# A nanobody against a bacterial PIN domain

The surface this nanobody covers on its target, a bacterial PIN domain-containing protein, is mostly helical, with a hydrophobic patch bordered by charged and polar side chains. The structures and binding effects described here all come from computation, not experiment.

Target sequence: MELIDTNIILRYLVNDDDNFYNKAKNILKEAEIGKRKIQVKVVVIAECCYVLESFYKKSKEEIASAMEVFLSQRWLKVEDRSALLSMWNNFRQNLHFVDCYLLALAGTNKYKIITFDKELNKKSEANN

Starting nanobody: QVQLVESGGGVVQPGRSLRLSCAASGSTISRYVMGWYRQAPGKQRELVASISANGGSTNYADSVKGRFTISRDNSKNTMYLQMNSLKPEDTAVYYCYAVNALNLRVSIEDREKYWGQGTQVTVSS

Predicted starting complex, target first:
Amino acid sequence: MELIDTNIILRYLVNDDDNFYNKAKNILKEAEIGKRKIQVKVVVIAECCYVLESFYKKSKEEIASAMEVFLSQRWLKVEDRSALLSMWNNFRQNLHFVDCYLLALAGTNKYKIITFDKELNKKSEANN
Amino acid sequence: QVQLVESGGGVVQPGRSLRLSCAASGSTISRYVMGWYRQAPGKQRELVASISANGGSTNYADSVKGRFTISRDNSKNTMYLQMNSLKPEDTAVYYCYAVNALNLRVSIEDREKYWGQGTQVTVSS
């Protein structure tokens, strides 16, 4: 079981360097055909979203669409898969990553969210 | 590489319904944002509706909101447009399109679009 780093994912999605893109693509292809087992951690996806938005200036729509497809690949071992796959509509609505993740995790597991943020609390109750 | 074929167009009276299909081959649609454009005679092609790769997010032109519903079934490699309460101004050639959602090299508007050949929808009394 191998852990994938933020840079591998970013090179694959952004393709701003052909050599690094081809290396990242091959790593993901090897996972697809069963030659390696790759785990994706939530904190890595959080960093991807931050870098894509802040440095690469990608829109929330572009990021959400790419992440929905990337994380749906069944040969990836995605941490909190159900939550991480279901958070992207809130991300499109301009919520921060952590809020989207907490709402998805709470909805999936029927958790309560403890927060001083009135908007997050209101959205948590609407998931009911 | 994805190839798209529309079907379901025809001639109908105002107020009636049609369901368009966009069948894909050569690649699974699960990686693509998809949607519909239409082009009426003498007019520019306009976006009608779009749908995210997993189907969870949709967008509609104001002129069709509440009347048209876009959907997709990734297991059948097909996207649909349910068109209810059709009006003469909906008369156009309807084109399905697909854009690779994983390609963040360029903005979505500038990405290569794969297009179908189009299907004619005519709404007349």
């Amino acid at each position: 079981m191998e852990l994938i780093d933020t840079n591998i994912i970013l090179r694959y999605l952004v393709n701003d360097d052909d050599n690094f893109y081809n290396k990242a693509k091959n790593i993901l292809k090897e996972a697809e055909i069963g030659k390696r087992k790759i785990q994706v951690k939530v904190v890595v996806i959080a960093e991807c979203c931050y870098v894509l938005e802040s440095f690469y200036k990608k829109s929330k729509e572009e990021i959400a669409s790419a992440m929905e497809v990337f994380l749906s690949q069944r040969w990836l071992k995605v941490e909190d898969r159900s939550a991480l796959l279901s958070m992207w509509n809130n991300f499109r609505q301009n919520l921060h990553f952590v809020d989207c993740y907490l709402l998805a995790l709470a909805g999936t597991n029927k958790y309560k969210i403890i927060t001083f943020d009135k908007e997050l609390n209101k959205k948590s109750e609407a998931n009911n | 590489q994805v190839q798209l074929v529309e079907s379901g167009g025809g001639v109908v009276q105002p107020g009636r319904s049609l369901r368009l299909s966009c069948a894909a081959s050569g690649s699974t649609i699960s990686r693509y944002v998809m949607g519909w454009y239409r082009q009426a005679p003498g007019k520019q092609r306009e976006l009608v509706a779009s749908i995210s790769a997993n189907g969870g997010s949709t967008n509609y032109a104001d002129s069709v909101k509440g009347r048209f519903t876009i959907s997709r079934d990734n297991s059948k490699n097909t996207m649909y447009l349910q068109m209810n309460s059709l009006k003469p101004e909906d008369t156009a050639v309807y084109y399905c399109y697909a854009v690779n959602a994983l390609n963040l090299r360029v903005s979505i508007e500038d990405r290569e679009k794969y297009w179908g050949q189009g299907t004619q929808v005519t709404v007349s009394s």

Numbering runs sequentially along each chain, without an antibody scheme. Initially, the binder's CDR3 places L102 and L104 against the target's Y12, L13, L52, A66, V69 and F70, and R111 forms a salt bridge with target E62. CDR2 lies along target E68, N89 and R92. Each variant is made from, and compared with, the parent sequence, meaning the best design so far.

## CDR3 and the hydrophobic patch

We begin with S to I at position 30, L to F at position 102 and R to I at position 105. Computed binding goes down sharply. In the parent, S30 and R105 only graze the target, whereas L102 nestles among target Y12, L13, A66, V69 and F70. A rigid ring may fit poorly there, but the variant cannot be placed reliably, and no single substitution can be blamed.

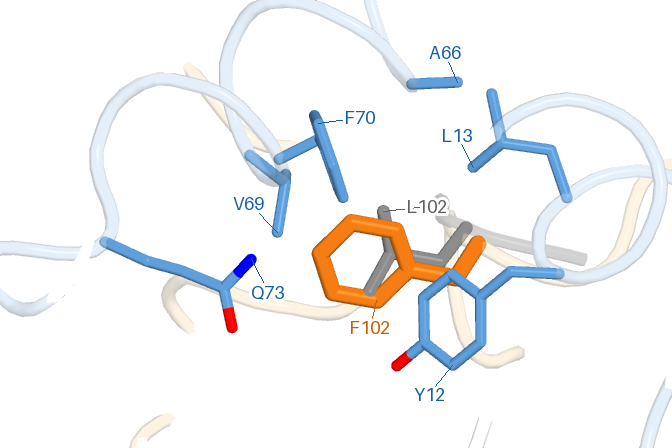
L to F at position 102 beside target Y12, L13, V69 and F70, with the old side chain gray, the new one orange and target residues blue. Only one of the repeated predictions is pictured each time, with dashes for its possible hydrogen bonds; some don't hold up in repeat predictions, and the text doesn't count them.

The next variant combines L to M at position 102, L to K at position 104 and R to L at position 105. It comes out far behind in the prediction, with no dependable binding geometry. The parent's L104 rests against target L13, L52, E62 and A66, while its backbone hydrogen-bonds to L13 and K58. Lysine would bring a charge into a largely nonpolar site, a plausible cost.

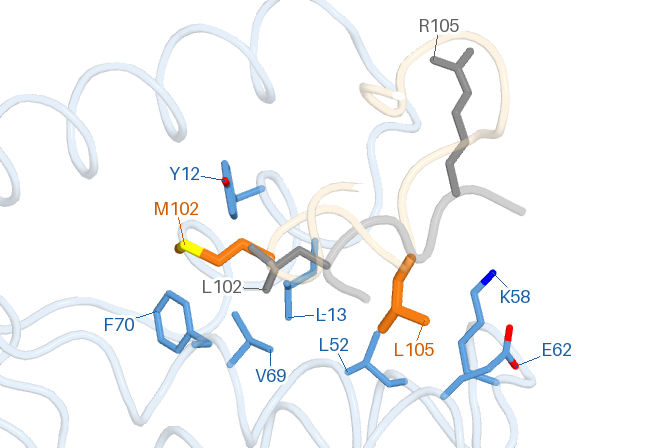
L to M at position 102 and R to L at position 105, with target L13, K58, V69 and F70.

With G to Y at position 56, L to Y at position 104 and R to H at position 105, computed binding again goes down steeply. The parent's G56 hydrogen-bonds through its backbone to target N89, but the variant's placement is too uncertain to assign contacts. Tyrosine may be too bulky for the space L104 fills.

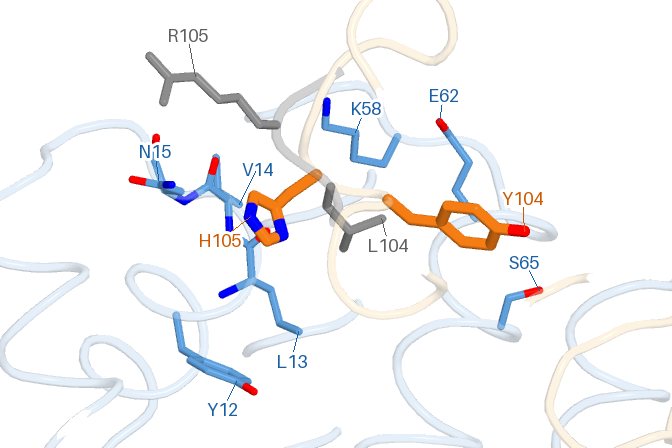
L to Y at position 104 and R to H at position 105, overlaid on the parent's pose near target L13, K58 and E62.

Pairing L to V at position 102 with L to F at position 104 leaves the variant well behind in the prediction, without a trustworthy pose. Both residues facing the patch around target L13 remain hydrophobic, but one shrinks and the other grows. Shape therefore seems to matter as well as hydrophobicity.

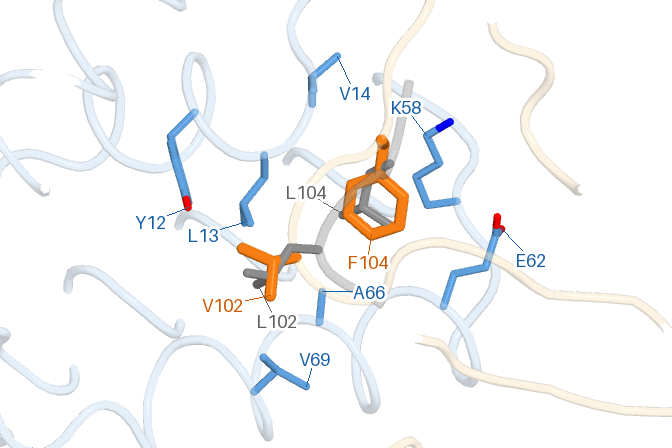
L to F at position 104 and L to V at position 102, with target L13, E62, A66 and V69.

## The CDR loops at the rim

Now take A to P at position 53, G to R at position 56 and V to P at position 106. Computed binding goes up. A53 only brushed target V69, while P53 sits against S65 and V69. P106 reaches target V14 and D16 and makes a backbone hydrogen bond to K58, where V106 made only faint contact. R56 keeps the backbone bond to target N89. Elsewhere, the binder's R105 gains a backbone bond to K58, and I108 loses its bond to E62. The prolines may add both contact and rigidity, though the credit cannot be divided. All three substitutions enter the parent sequence.

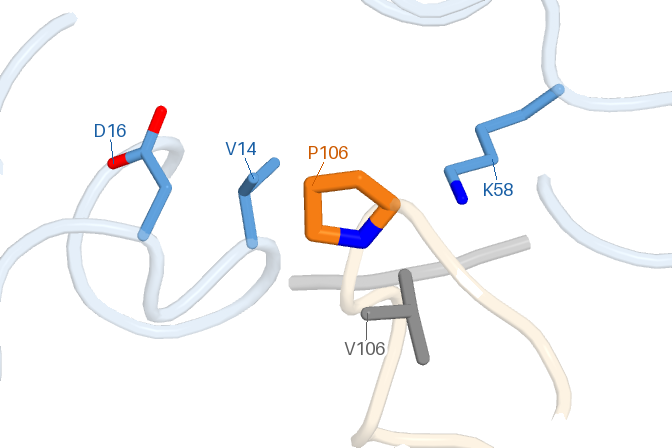
V to P at position 106 near target V14, D16 and K58, with the old binder overlaid on the new pose.

Changing L to R at position 104 and R to I at position 105 puts the variant far behind in the prediction. The parent uses L104 against target L13 and L52, and R105 against N15 and K58, while the variant has no reliable placement. Like lysine, arginine probably suits the leucine's site poorly, although it too is not tested alone.

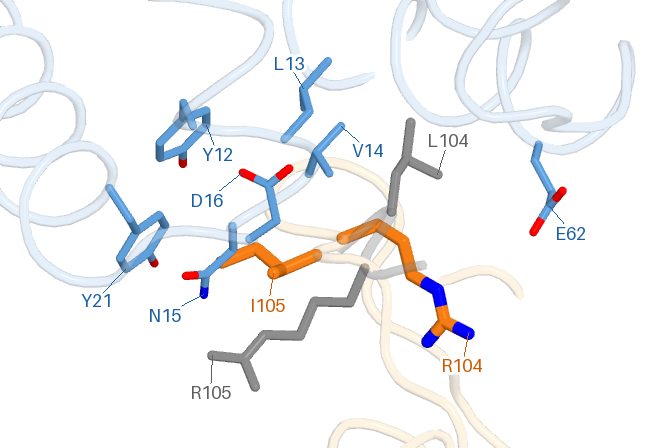
L to R at position 104 and R to I at position 105, overlaid on the parent's pose near target L13, N15 and E62.

For S to Q at position 57 with R to D at position 105, computed binding goes down a long way. Q57 still meets target R92, but D105 touches V14 in place of N15 and K58. The binder also loses contact between P53 and target S65, between P106 and V14, and the bond from R56 to N89. Aspartate may be repelled by the acidic target loop containing D16 and D18.

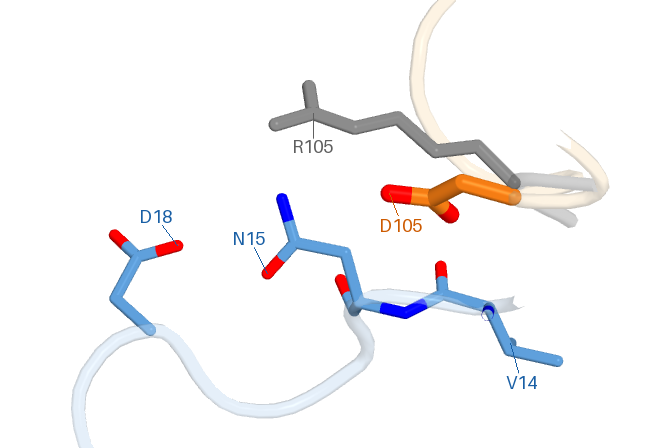
R to D at position 105, with target V14, N15 and D18.

A variant with R to N at position 31 and R to G at position 105 comes out ahead in the prediction. N31 stays against target V69 but lacks the hydrogen bond R31 made to Q73. G105 only skims the target, giving up arginine's hold on N15 and K58, and P106 leaves V14. These losses do not explain the gain, though glycine may ease the CDR3 turn. Both substitutions are carried forward.

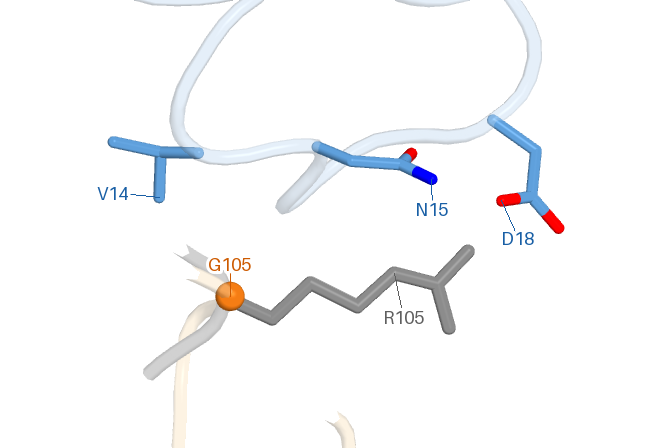
R to G at position 105, with target V14, N15 and D18.

## In and around the CDR3 tip

Next come S to D at position 52, L to T at position 102 and P to S at position 106. Computed binding goes down heavily, and the pose becomes uncertain. S52 and P106 touch the target only lightly in this parent, while L102 lies against target L13, V69 and F70. Shorter, polar threonine would probably cover them poorly, and aspartate near target E68 could add repulsion.

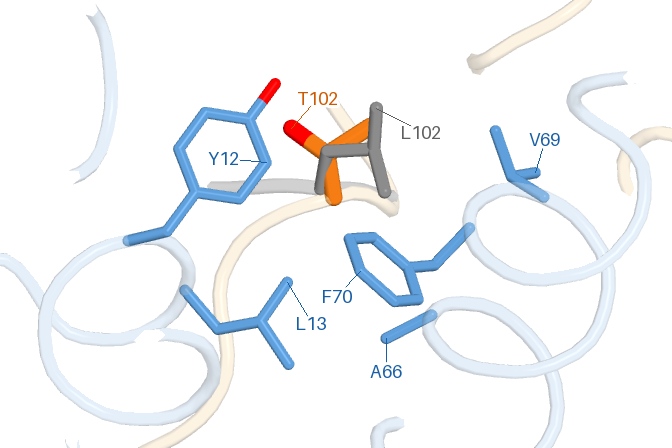
L to T at position 102, overlaid on the parent's pose beside target L13, V69 and F70.

With N to D at position 103 alone, the prediction is essentially level. Either residue just grazes target L13, so the new charge probably stays clear of the patch. The binder's L104 gains contact with target K58 to no evident benefit, and the parent keeps N103.

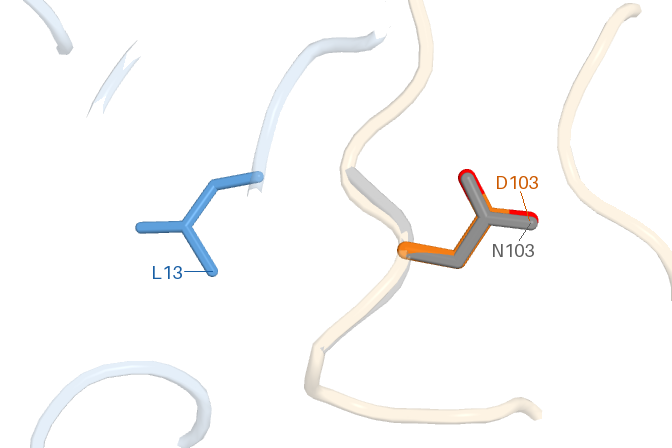
N to D at position 103 near target L13.

On substituting I to P at position 108, computed binding goes up. Neither residue contacts the target consistently, but the binder's L104 now leans on target K58, and P106 on N15. Since the L104 contact brought no gain in the previous variant, proline may act mainly by restraining CDR3 in a favorable shape. P108 joins the parent sequence.

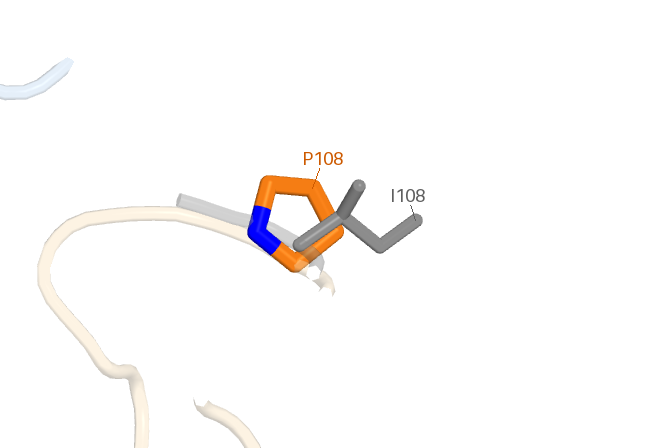
I to P at position 108, with no target residue close enough to draw.

The substitution L to I at position 102 comes out behind in the prediction. Isoleucine retains target L13, V69 and F70 and even adds Y12, so lost contacts are not the explanation. It branches closer to the backbone than leucine, which may strain the loop or worsen the fit.

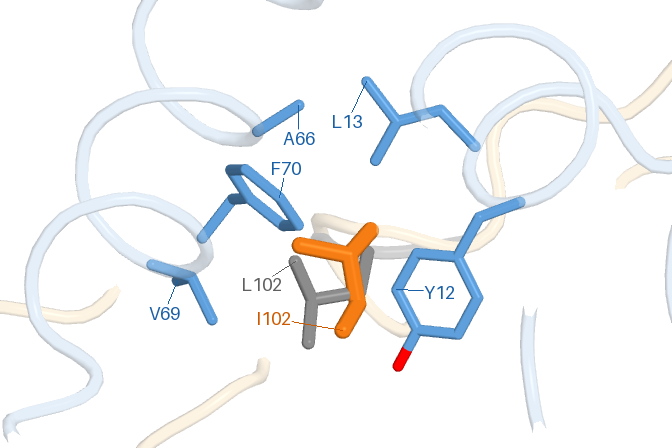
L to I at position 102 among target Y12, L13, A66, V69 and F70.

## The helix carrying S65 and the edge at N89

Combining V to A at position 33 with P to Y at position 53 makes computed binding go down substantially. A33 loses valine's light touch on target S65. Y53 keeps S65 and V69 and adds contact and a hydrogen bond with E68, but the binder's S57 leaves target R92 and P106 leaves N15. The large ring may shift the binder, gaining locally at a cost elsewhere.

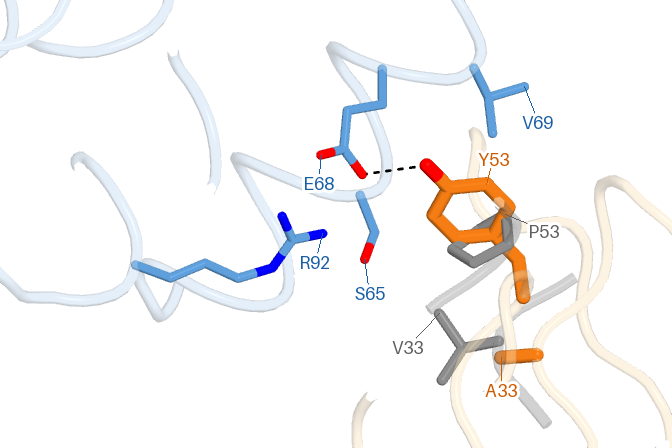
P to Y at position 53 and V to A at position 33, with target S65, E68, V69 and R92.

For V to T at position 33, computed binding holds about steady. Threonine resembles valine in shape and brushes target S65 just as lightly, so its hydroxyl appears to add little. V33 stays.

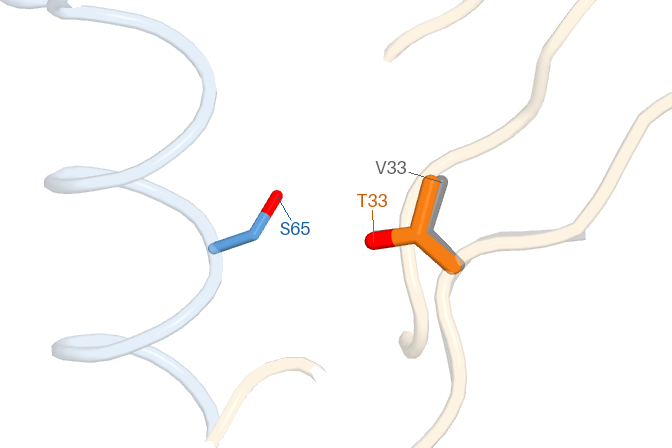
V to T at position 33 near target S65.

Exchanging R to K at position 56 yields a near tie in the prediction. Lysine keeps the positive charge, but the backbone hydrogen bond to target N89 fades to a faint contact, suggesting that this bond contributes little. The parent retains R56.

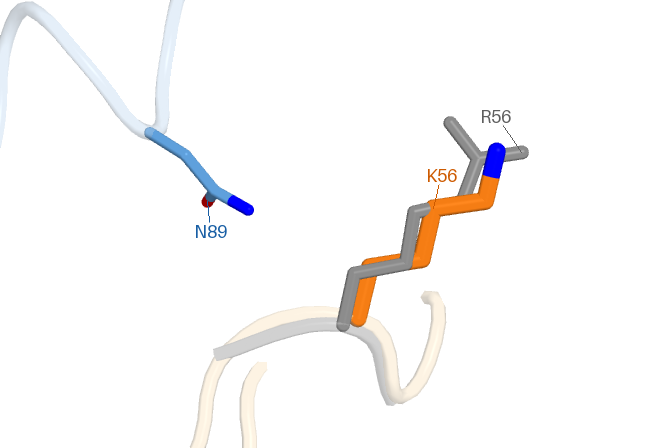
R to K at position 56 near target N89.

With A to L at position 101 and L to A at position 102, the variant comes out far behind in the prediction and has no credible pose. In the parent, A101 sits against target S65, and L102 against L13, V69 and F70. The swap plausibly crowds the first site and underfills the second.

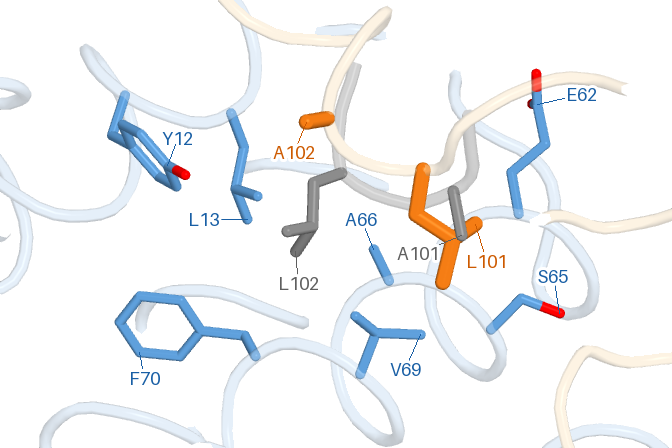
A to L at position 101 and L to A at position 102, overlaid on the parent's pose near target L13, S65, V69 and F70.

## What this surface asks of a binder

The best design carries N31, P53, R56, G105, P106 and P108. It comes out far ahead of the starting nanobody in the prediction, with a confidently modelled interface.

Final sequence: QVQLVESGGGVVQPGRSLRLSCAASGSTISNYVMGWYRQAPGKQRELVASISPNGRSTNYADSVKGRFTISRDNSKNTMYLQMNSLKPEDTAVYYCYAVNALNLGPSPEDREKYWGQGTQVTVSS

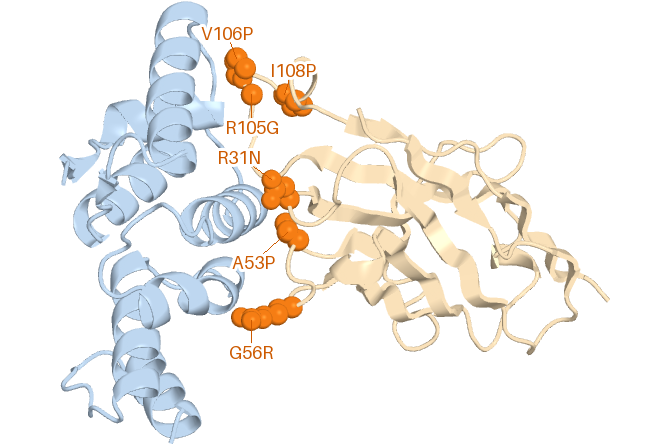
The final complex, with the target pale blue, the binder pale orange and side chains that differ from the start as orange spheres.

The predictions favor leucine at binder position 102, against target L13, V69 and F70, and at 104, against L13, L52 and A66 with backbone bonds to L13 and K58. Small A101 against target S65, S57 against R92 and the salt bridge from R111 to E62 persist alongside them.

Around this core, they favor proline at binder position 108 and, as parts of combined substitutions, prolines at 53 and 106, glycine at 105 and asparagine at 31. Positions 33, 56 and 103 tolerate the conservative changes tried. The predictions argue against even isoleucine at 102. Less directly, because these came with other substitutions, they argue against charged or aromatic residues at 104, bulk at 53 or 101, and aspartate at 105 beside the target's acidic loop.